# Side-chain swaps in a minibinder against prefoldin subunit 6

The target was prefoldin subunit 6 from Ochrophyta.

Target sequence: MSGLAAAVDTELSKFRGIQAQIKDLRQSQQTLMQQLNENDMVKAELDRLSDNDVVYKMVGPVLIKHELAEAKTTVEKRLEFITGDLGKIEANAAQKEQEAQAIAEGIQKKQQDMQRTAKEEAEKIAKEASV

Starting binder sequence: GLGPYVVEAETEEEFREKARELARATKNPKTPEERAQAVYYRHMLKAEFQGGIMTPKRVERVRRKLEEELQ

Predicted starting complex, target first:
Amino acid sequence: MSGLAAAVDTELSKFRGIQAQIKDLRQSQQTLMQQLNENDMVKAELDRLSDNDVVYKMVGPVLIKHELAEAKTTVEKRLEFITGDLGKIEANAAQKEQEAQAIAEGIQKKQQDMQRTAKEEAEKIAKEASV
Amino acid sequence: GLGPYVVEAETEEEFREKARELARATKNPKTPEERAQAVYYRHMLKAEFQGGIMTPKRVERVRRKLEEELQ
Repeated sequence: MSGLAAAVDTELSKFRGIQAQIKDLRQSQQTLMQQLNENDMVKAELDRLSDNDVVYKMVGPVLIKHELAEAKTTVEKRLEFITGDLGKIEANAAQKEQEAQAIAEGIQKKQQDMQRTAKEEAEKIAKEASV
Repeated sequence: GLGPYVVEAETEEEFREKARELARATKNPKTPEERAQAVYYRHMLKAEFQGGIMTPKRVERVRRKLEEELQ
């Protein structure tokens, strides 16, 4: 009984660890999706500008004048990187979710076994007392 | 005024050094000027997640937010 209970505690610790990793991946995903949306909006704004409009490149908190064509190329490359990173994070999160589900199912099975064993012991004790 | 804190330098390393000094100076602002710099710095860091390109529209948005927070 203590061996099975210890095994369940170990699996619960693994499950919590994986859930924490999934949470971190989902936070990173939210950040990248925000960046994707903002860069999409910047691209749309750049597409509406003429050569007379001034654009900037931000270096830390400092703005530097930047050529419009180069700015468009920069944003397009940024969108490509963000999309690639999102794909990697989504795949990693899906893998971790599958691992967590398998552990949860294993825990449930062990808990059912513990409950069945406890019921069998109680019935044995009751039988000994009745006769 | 409250114009943008636009600084030109010859190298990106020089800009990075100035940005680091600004971050240190504005971490615990004590004067109205330091507070304005901290607000500006916070907004510019947020824009960093956009790939570093600032359109005229986005620069004006930052300026308006700075003016609102300093009133």

All structures and effects on binding came from computation rather than experiment.

## The central loop and its flanking contacts

The first mutant changed binder phenylalanine 49 to glutamate and methionine 54 to phenylalanine, and was predicted to bind better than the start. In the central loop, Phe54 kept the backbone hydrogen bond to target Tyr56 and extended its packing from target Leu63 to Met58. Glu49 grazed target Gln35, and binder Arg61 gained a salt bridge to target Glu38. Neither swap could be credited alone. Both were carried into the template, the best design so far, against which each new mutant was compared.

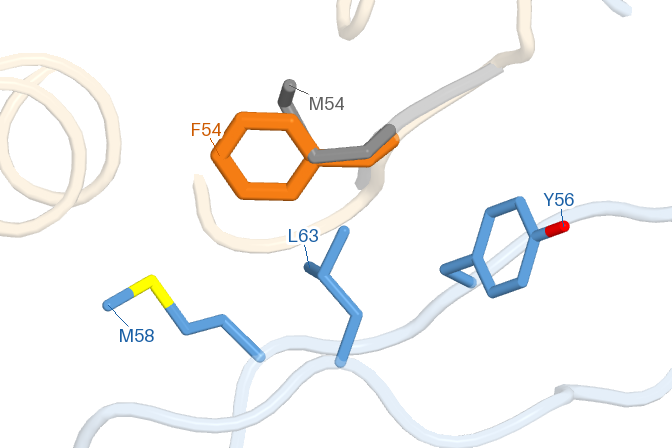
Methionine 54 to phenylalanine beside target Tyr56, Met58 and Leu63, with the old side chain gray, the new one orange and target residues blue. Dashes in these pictures mark polar contacts in a single prediction; the text follows the consensus of the predictions, so the two can differ.

Swapping valine 7 to isoleucine and glutamine 50 to aspartate gave a much lower predicted affinity. Ile7 preserved valine's contacts, whereas Asp50 lost the hydrogen bonds to target Gln35 and Asn39. Aspartate was probably too short, and its charge may have been unwelcome near target Glu38.

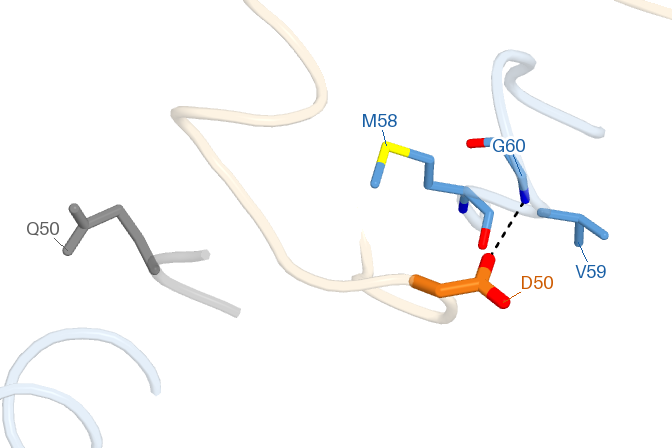
Glutamine 50 to aspartate, with the old binder laid onto the new pose and target Met58, Val59 and Gly60 drawn.

Phenylalanine 15 to isoleucine with threonine 55 to asparagine was predicted to be severely damaging. In the template, Phe15 lay against target Val59, Val62 and Ile64, while Thr55 hydrogen-bonded to target Glu45 and touched Leu46. The mutant could not be placed reliably, so its contacts offered no explanation.

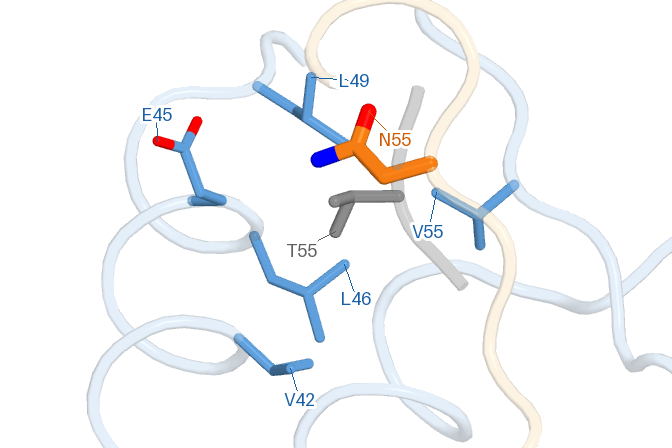
Threonine 55 to asparagine near target Val42, Glu45 and Leu46.

Predicted affinity was about the same after changing leucine 2 to isoleucine and phenylalanine 54 to alanine. Both positions let go of target Leu63, but Ala54 still touched target Met58 and bonded to the Tyr56 backbone. New contacts from binder helix 2 to target Met58 and Gly60 may have compensated for the missing ring. Neither swap was kept.

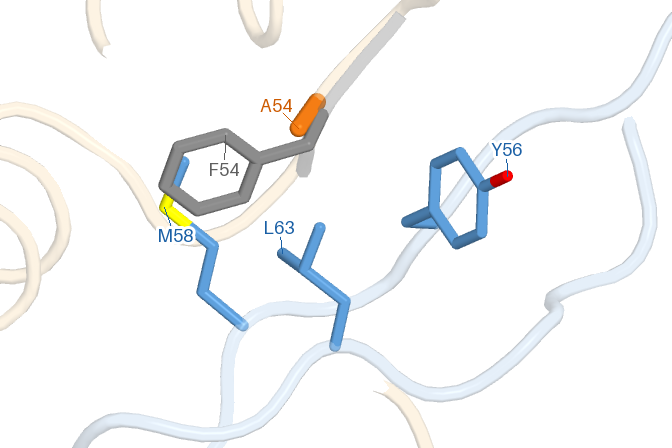
Phenylalanine 54 to alanine beside target Tyr56, Met58 and Leu63.

Leucine 2 to valine with phenylalanine 54 to methionine was predicted to be tolerated, with no gain to displace the template. Val2 touched target Tyr56 but no longer Leu63, while Met54 reproduced the contacts of phenylalanine. An aromatic ring at position 54 again appeared dispensable.

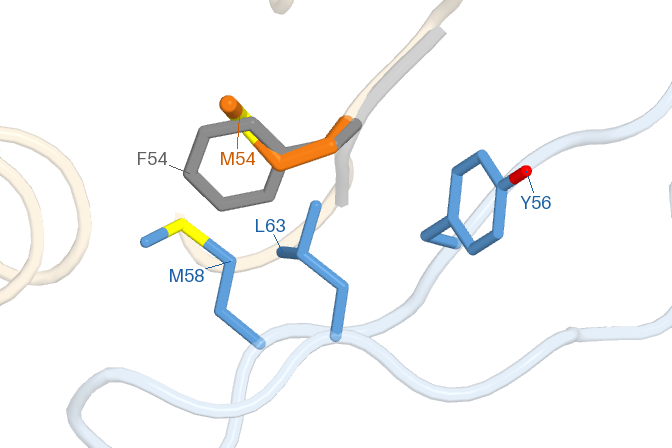
Phenylalanine 54 to methionine beside target Tyr56, Met58 and Leu63.

## The face toward the target's helices

The mutant combining alanine 19 to leucine and threonine 55 to isoleucine was predicted to bind far more weakly, and its position on the target was uncertain. Ala19 had only brushed target Val62. Isoleucine shares threonine's branching but lacks the hydroxyl needed to bond to target Glu45, a plausible cost, although added bulk at position 19 could also have contributed.

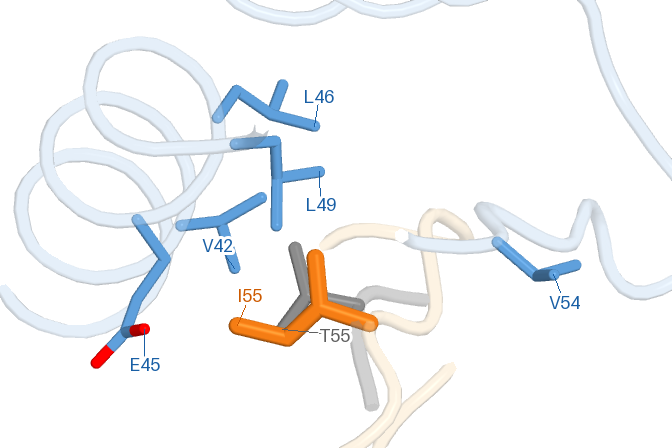
Threonine 55 to isoleucine near target Glu45, Leu46 and Leu49.

Changing proline 56 to phenylalanine and arginine 61 to asparagine lowered predicted affinity sharply. No dependable complex emerged. Pro56 had made only light contact with target Leu49 and Val54, but Arg61 had formed salt bridges to target Glu38 and Glu45, which a short, neutral asparagine could not replace.

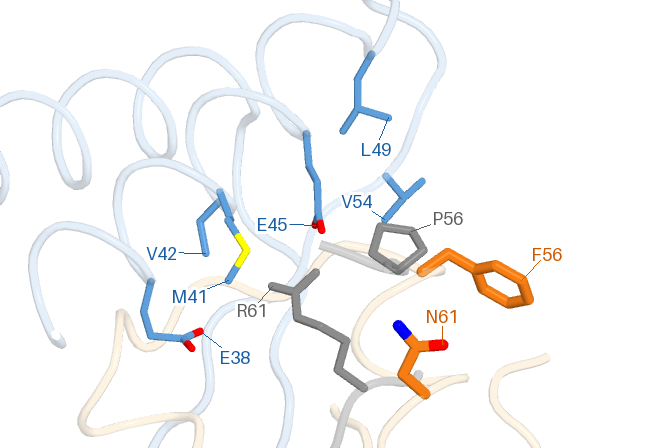
Arginine 61 to asparagine and proline 56 to phenylalanine, with target Glu38, Glu45, Leu49 and Val54.

Lysine 18 to isoleucine with glycine 51 to glutamate was predicted to be highly damaging. Lys18 had skimmed target Val62, and Gly51 target Asn39 and Arg78. These faint contacts did not explain the result, and the mutant had no trustworthy bound arrangement. The loop may have needed glycine's small size or backbone freedom.

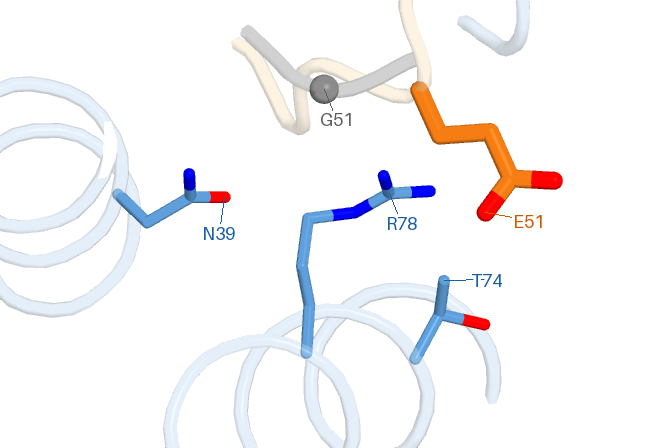
Glycine 51 to glutamate, with the mutant laid onto the earlier design's pose near target Asn39, Thr74 and Arg78.

With leucine 2 to tyrosine and threonine 55 to lysine, the design was predicted to bind much worse. Leu2 had rested on target Tyr56 and Leu63. Lysine could in principle have paired with threonine's partner, target Glu45, yet no reliable placement was found. Every mutant lacking Thr55 shared that fate, suggesting a need for its compact hydroxyl-bearing side chain, though each carried a second swap.

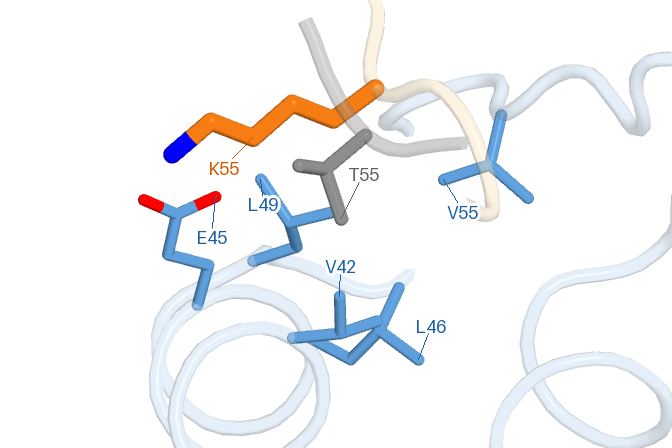
Threonine 55 to lysine near target Val42, Glu45 and Leu46.

## The target's strands and the turn between them

Valine 7 to alanine with phenylalanine 15 to alanine was predicted to be strongly advantageous. Ala7 retained contact with target Val62 and the backbone hydrogen bond to target Leu63. Ala15 still met target Val59 and Val62, though no longer Ile64, and binder Glu12 gained a salt bridge to target Lys57. The smaller side chains may have let helix 1 settle better against the strands. Their separate effects were unknown, and this mutant became the template.

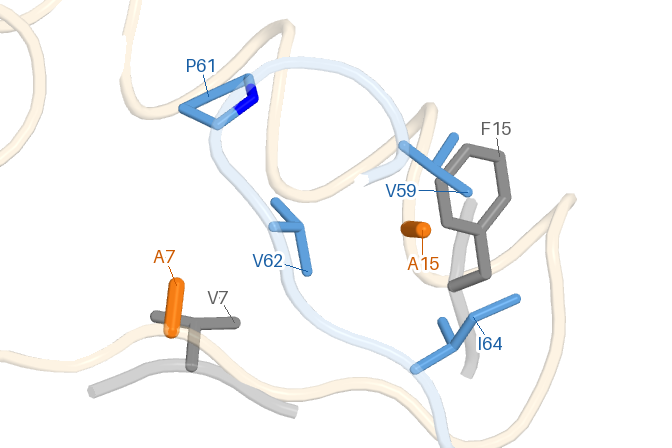
Phenylalanine 15 to alanine and valine 7 to alanine, with target Val59, Pro61, Val62 and Ile64.

Swapping glutamate 8 to alanine and glycine 51 to aspartate left predicted affinity far lower. Both positions had only marginal contacts before and after. However, the backbone of nearby Glu49 lost its hydrogen bonds to target Gln35 and Arg78, consistent with an acidic side chain at position 51 distorting the start of the loop.

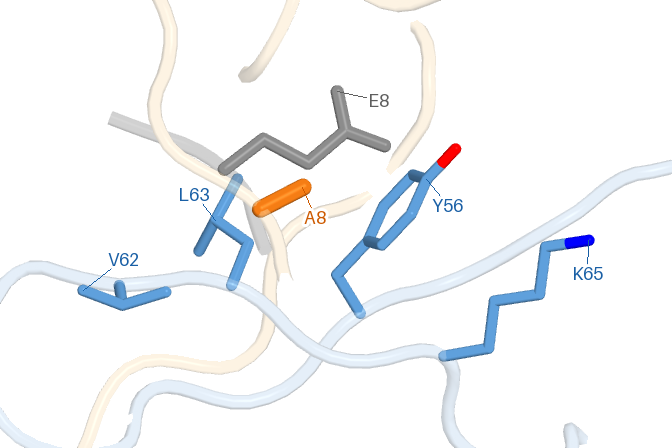
Glutamate 8 to alanine near target Tyr56, Val62, Leu63 and Lys65.

The mutant carrying glutamine 50 to asparagine and phenylalanine 54 to proline was predicted to bind much more weakly. The shorter Asn50 gave up the hydrogen bonds to target Gln35, Asn39 and Arg78. Pro54 stayed against the same target residues, but binder Gly52 lost its backbone bond to target Met58, and binder Ile53 left target Leu46. Proline's rigid ring may have strained the loop.

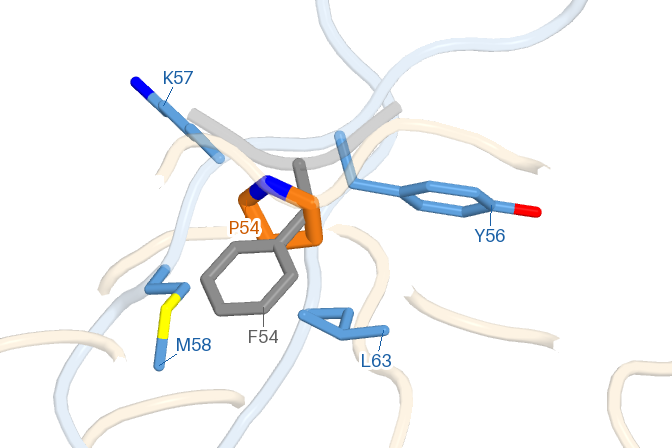
Phenylalanine 54 to proline beside target Tyr56, Lys57, Met58 and Leu63.

Tyrosine 40 to phenylalanine with phenylalanine 54 to isoleucine was predicted to be very damaging. Ile54 maintained the contacts at its position. Phe40, lacking a hydroxyl, lost both the hydrogen bond to the backbone of target Pro61 and the packing against it. This made position 40 the likelier cause, although hydrogen bonds from binder Glu49 and Gln50 also disappeared.

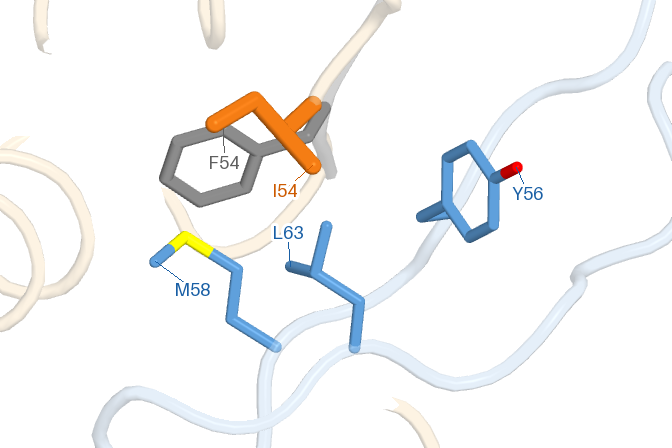
Phenylalanine 54 to isoleucine beside target Tyr56, Met58 and Leu63.

## Binder helices 2 and 3

After changing methionine 44 to valine and glutamine 50 to asparagine, predicted affinity was much lower. Met44 had spanned target Met58, Pro61 and Leu63, a hydrophobic patch that the short valine apparently could not reach. Asn50 exchanged glutamine's hydrogen bonds for contact with target Val42. Either loss could have driven the result.

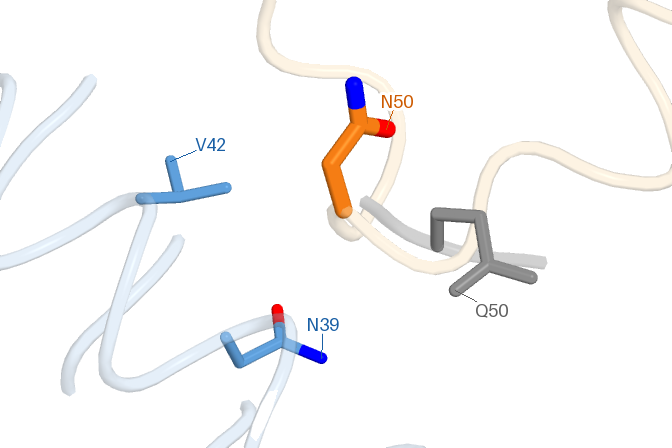
Glutamine 50 to asparagine, with the old binder laid onto the new pose near target Asn39 and Val42.

A mutant with alanine 19 to leucine and arginine 61 to alanine was predicted to bind far worse. Leu19 touched target Pro61 as alanine had. Ala61 lost the salt bridges to target Glu38 and Glu45 and the contact with target Met41. Together with the earlier asparagine swap, this suggested that the acidic helix favored a long, positive partner.

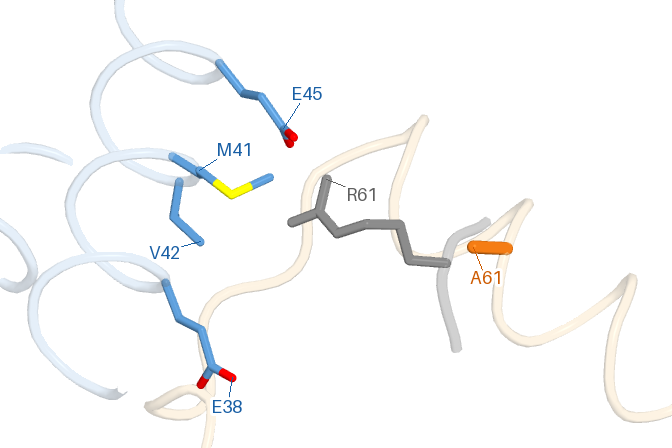
Arginine 61 to alanine opposite target Glu38, Met41, Val42 and Glu45.

Glutamate 8 to histidine with tyrosine 40 to phenylalanine lowered predicted affinity. His8 gained packing against target Leu63, but Phe40 again disengaged from target Pro61, as did binder Met44. The decline was milder than in the other Phe40 mutant, yet both pointed to the tyrosine hydroxyl as an anchor on the turn.

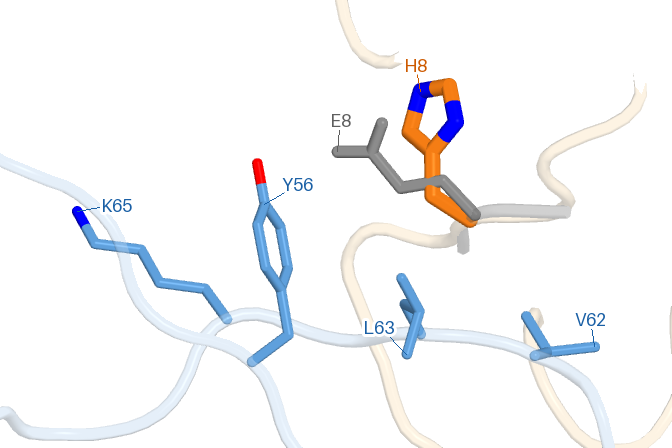
Glutamate 8 to histidine near target Tyr56, Val62, Leu63 and Lys65.

Swapping proline 56 to phenylalanine and valine 59 to methionine left predicted affinity essentially unchanged. Phe56 lost proline's faint contacts with target Leu49 and Val54, and Met59 only grazed target Leu63, whereas valine had leaned on target Tyr56. Both positions seemed peripheral, which made the loss of Arg61 the likelier problem in the earlier Phe56 mutant. The template was retained.

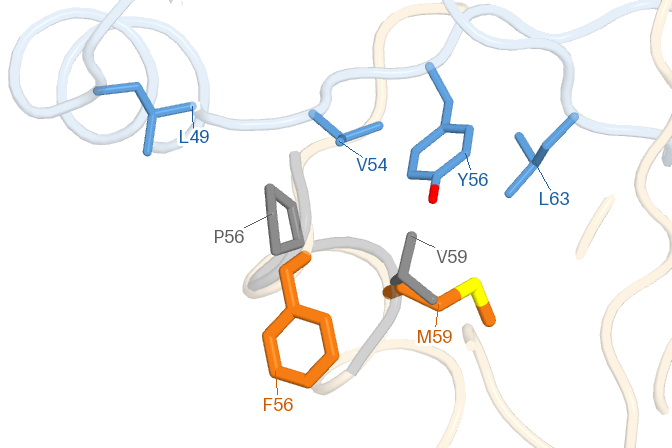
Valine 59 to methionine and proline 56 to phenylalanine, with target Leu49, Val54, Tyr56 and Leu63.

Glutamate 8 to aspartate with arginine 58 to glutamate was predicted to weaken binding greatly. Position 8 stayed at the fringe, while Glu58 lost arginine's salt bridge to target Glu38 and was probably repelled by it. Binder Glu49 and Gln50 also lost their hydrogen bonds to target Gln35.

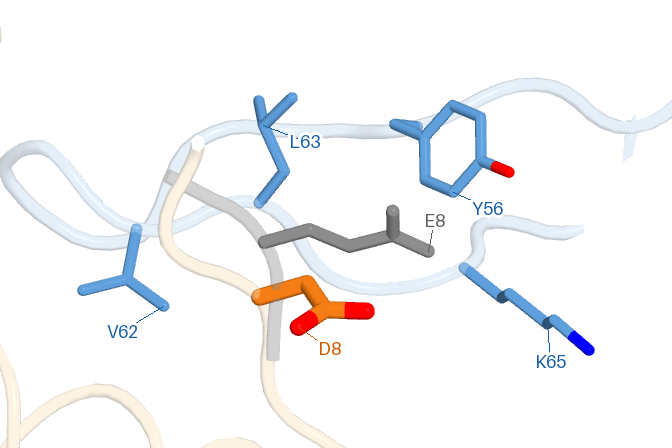
Glutamate 8 to aspartate near target Tyr56, Val62, Leu63 and Lys65.

## The interface as a whole

The best design combined valine 7 to alanine, phenylalanine 15 to alanine, phenylalanine 49 to glutamate and methionine 54 to phenylalanine. It was predicted to bind far more tightly than the start, with a confidently modelled interface.

Final binder sequence: GLGPYVAEAETEEEAREKARELARATKNPKTPEERAQAVYYRHMLKAEEQGGIFTPKRVERVRRKLEEELQ

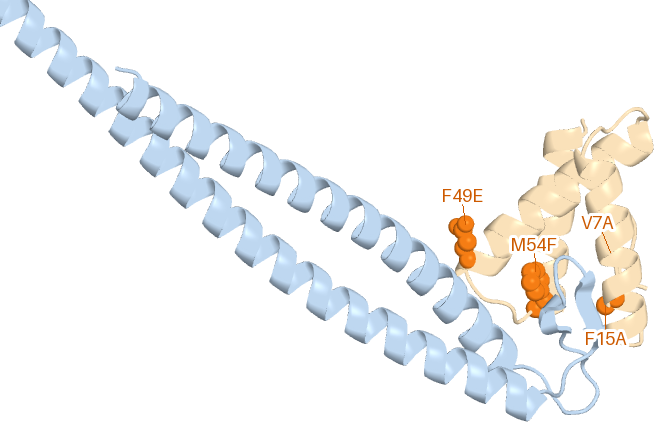
The final complex, with the target pale blue, the binder pale orange and side chains that differ from the start as orange spheres.

Along the target's strands, the predictions favored backbone pairing from binder positions 7 and 9 to target Leu63, from Gly52 to target Met58, and from position 54 to target Tyr56. Alanines at binder positions 7 and 15 were favored as a pair, while position 54 accepted phenylalanine, methionine or alanine. Around target Pro61, the preferred binder offered the hydroxyl and ring of Tyr40 and the long hydrophobic chain of Met44.

On the target's helices, the predictions favored glutamine's reach at binder position 50, threonine at 55, and arginines at 58 and 61 facing the acidic surface, with the unvaried Ile53 supplying hydrophobic contact. They argued against acidic residues at binder positions 50, 51 and 58, proline at 54, shorter side chains at 44, 50 and 61, and removal of the hydroxyls at 40 and 55. Because all swaps came in pairs, each single-position preference remained an inference.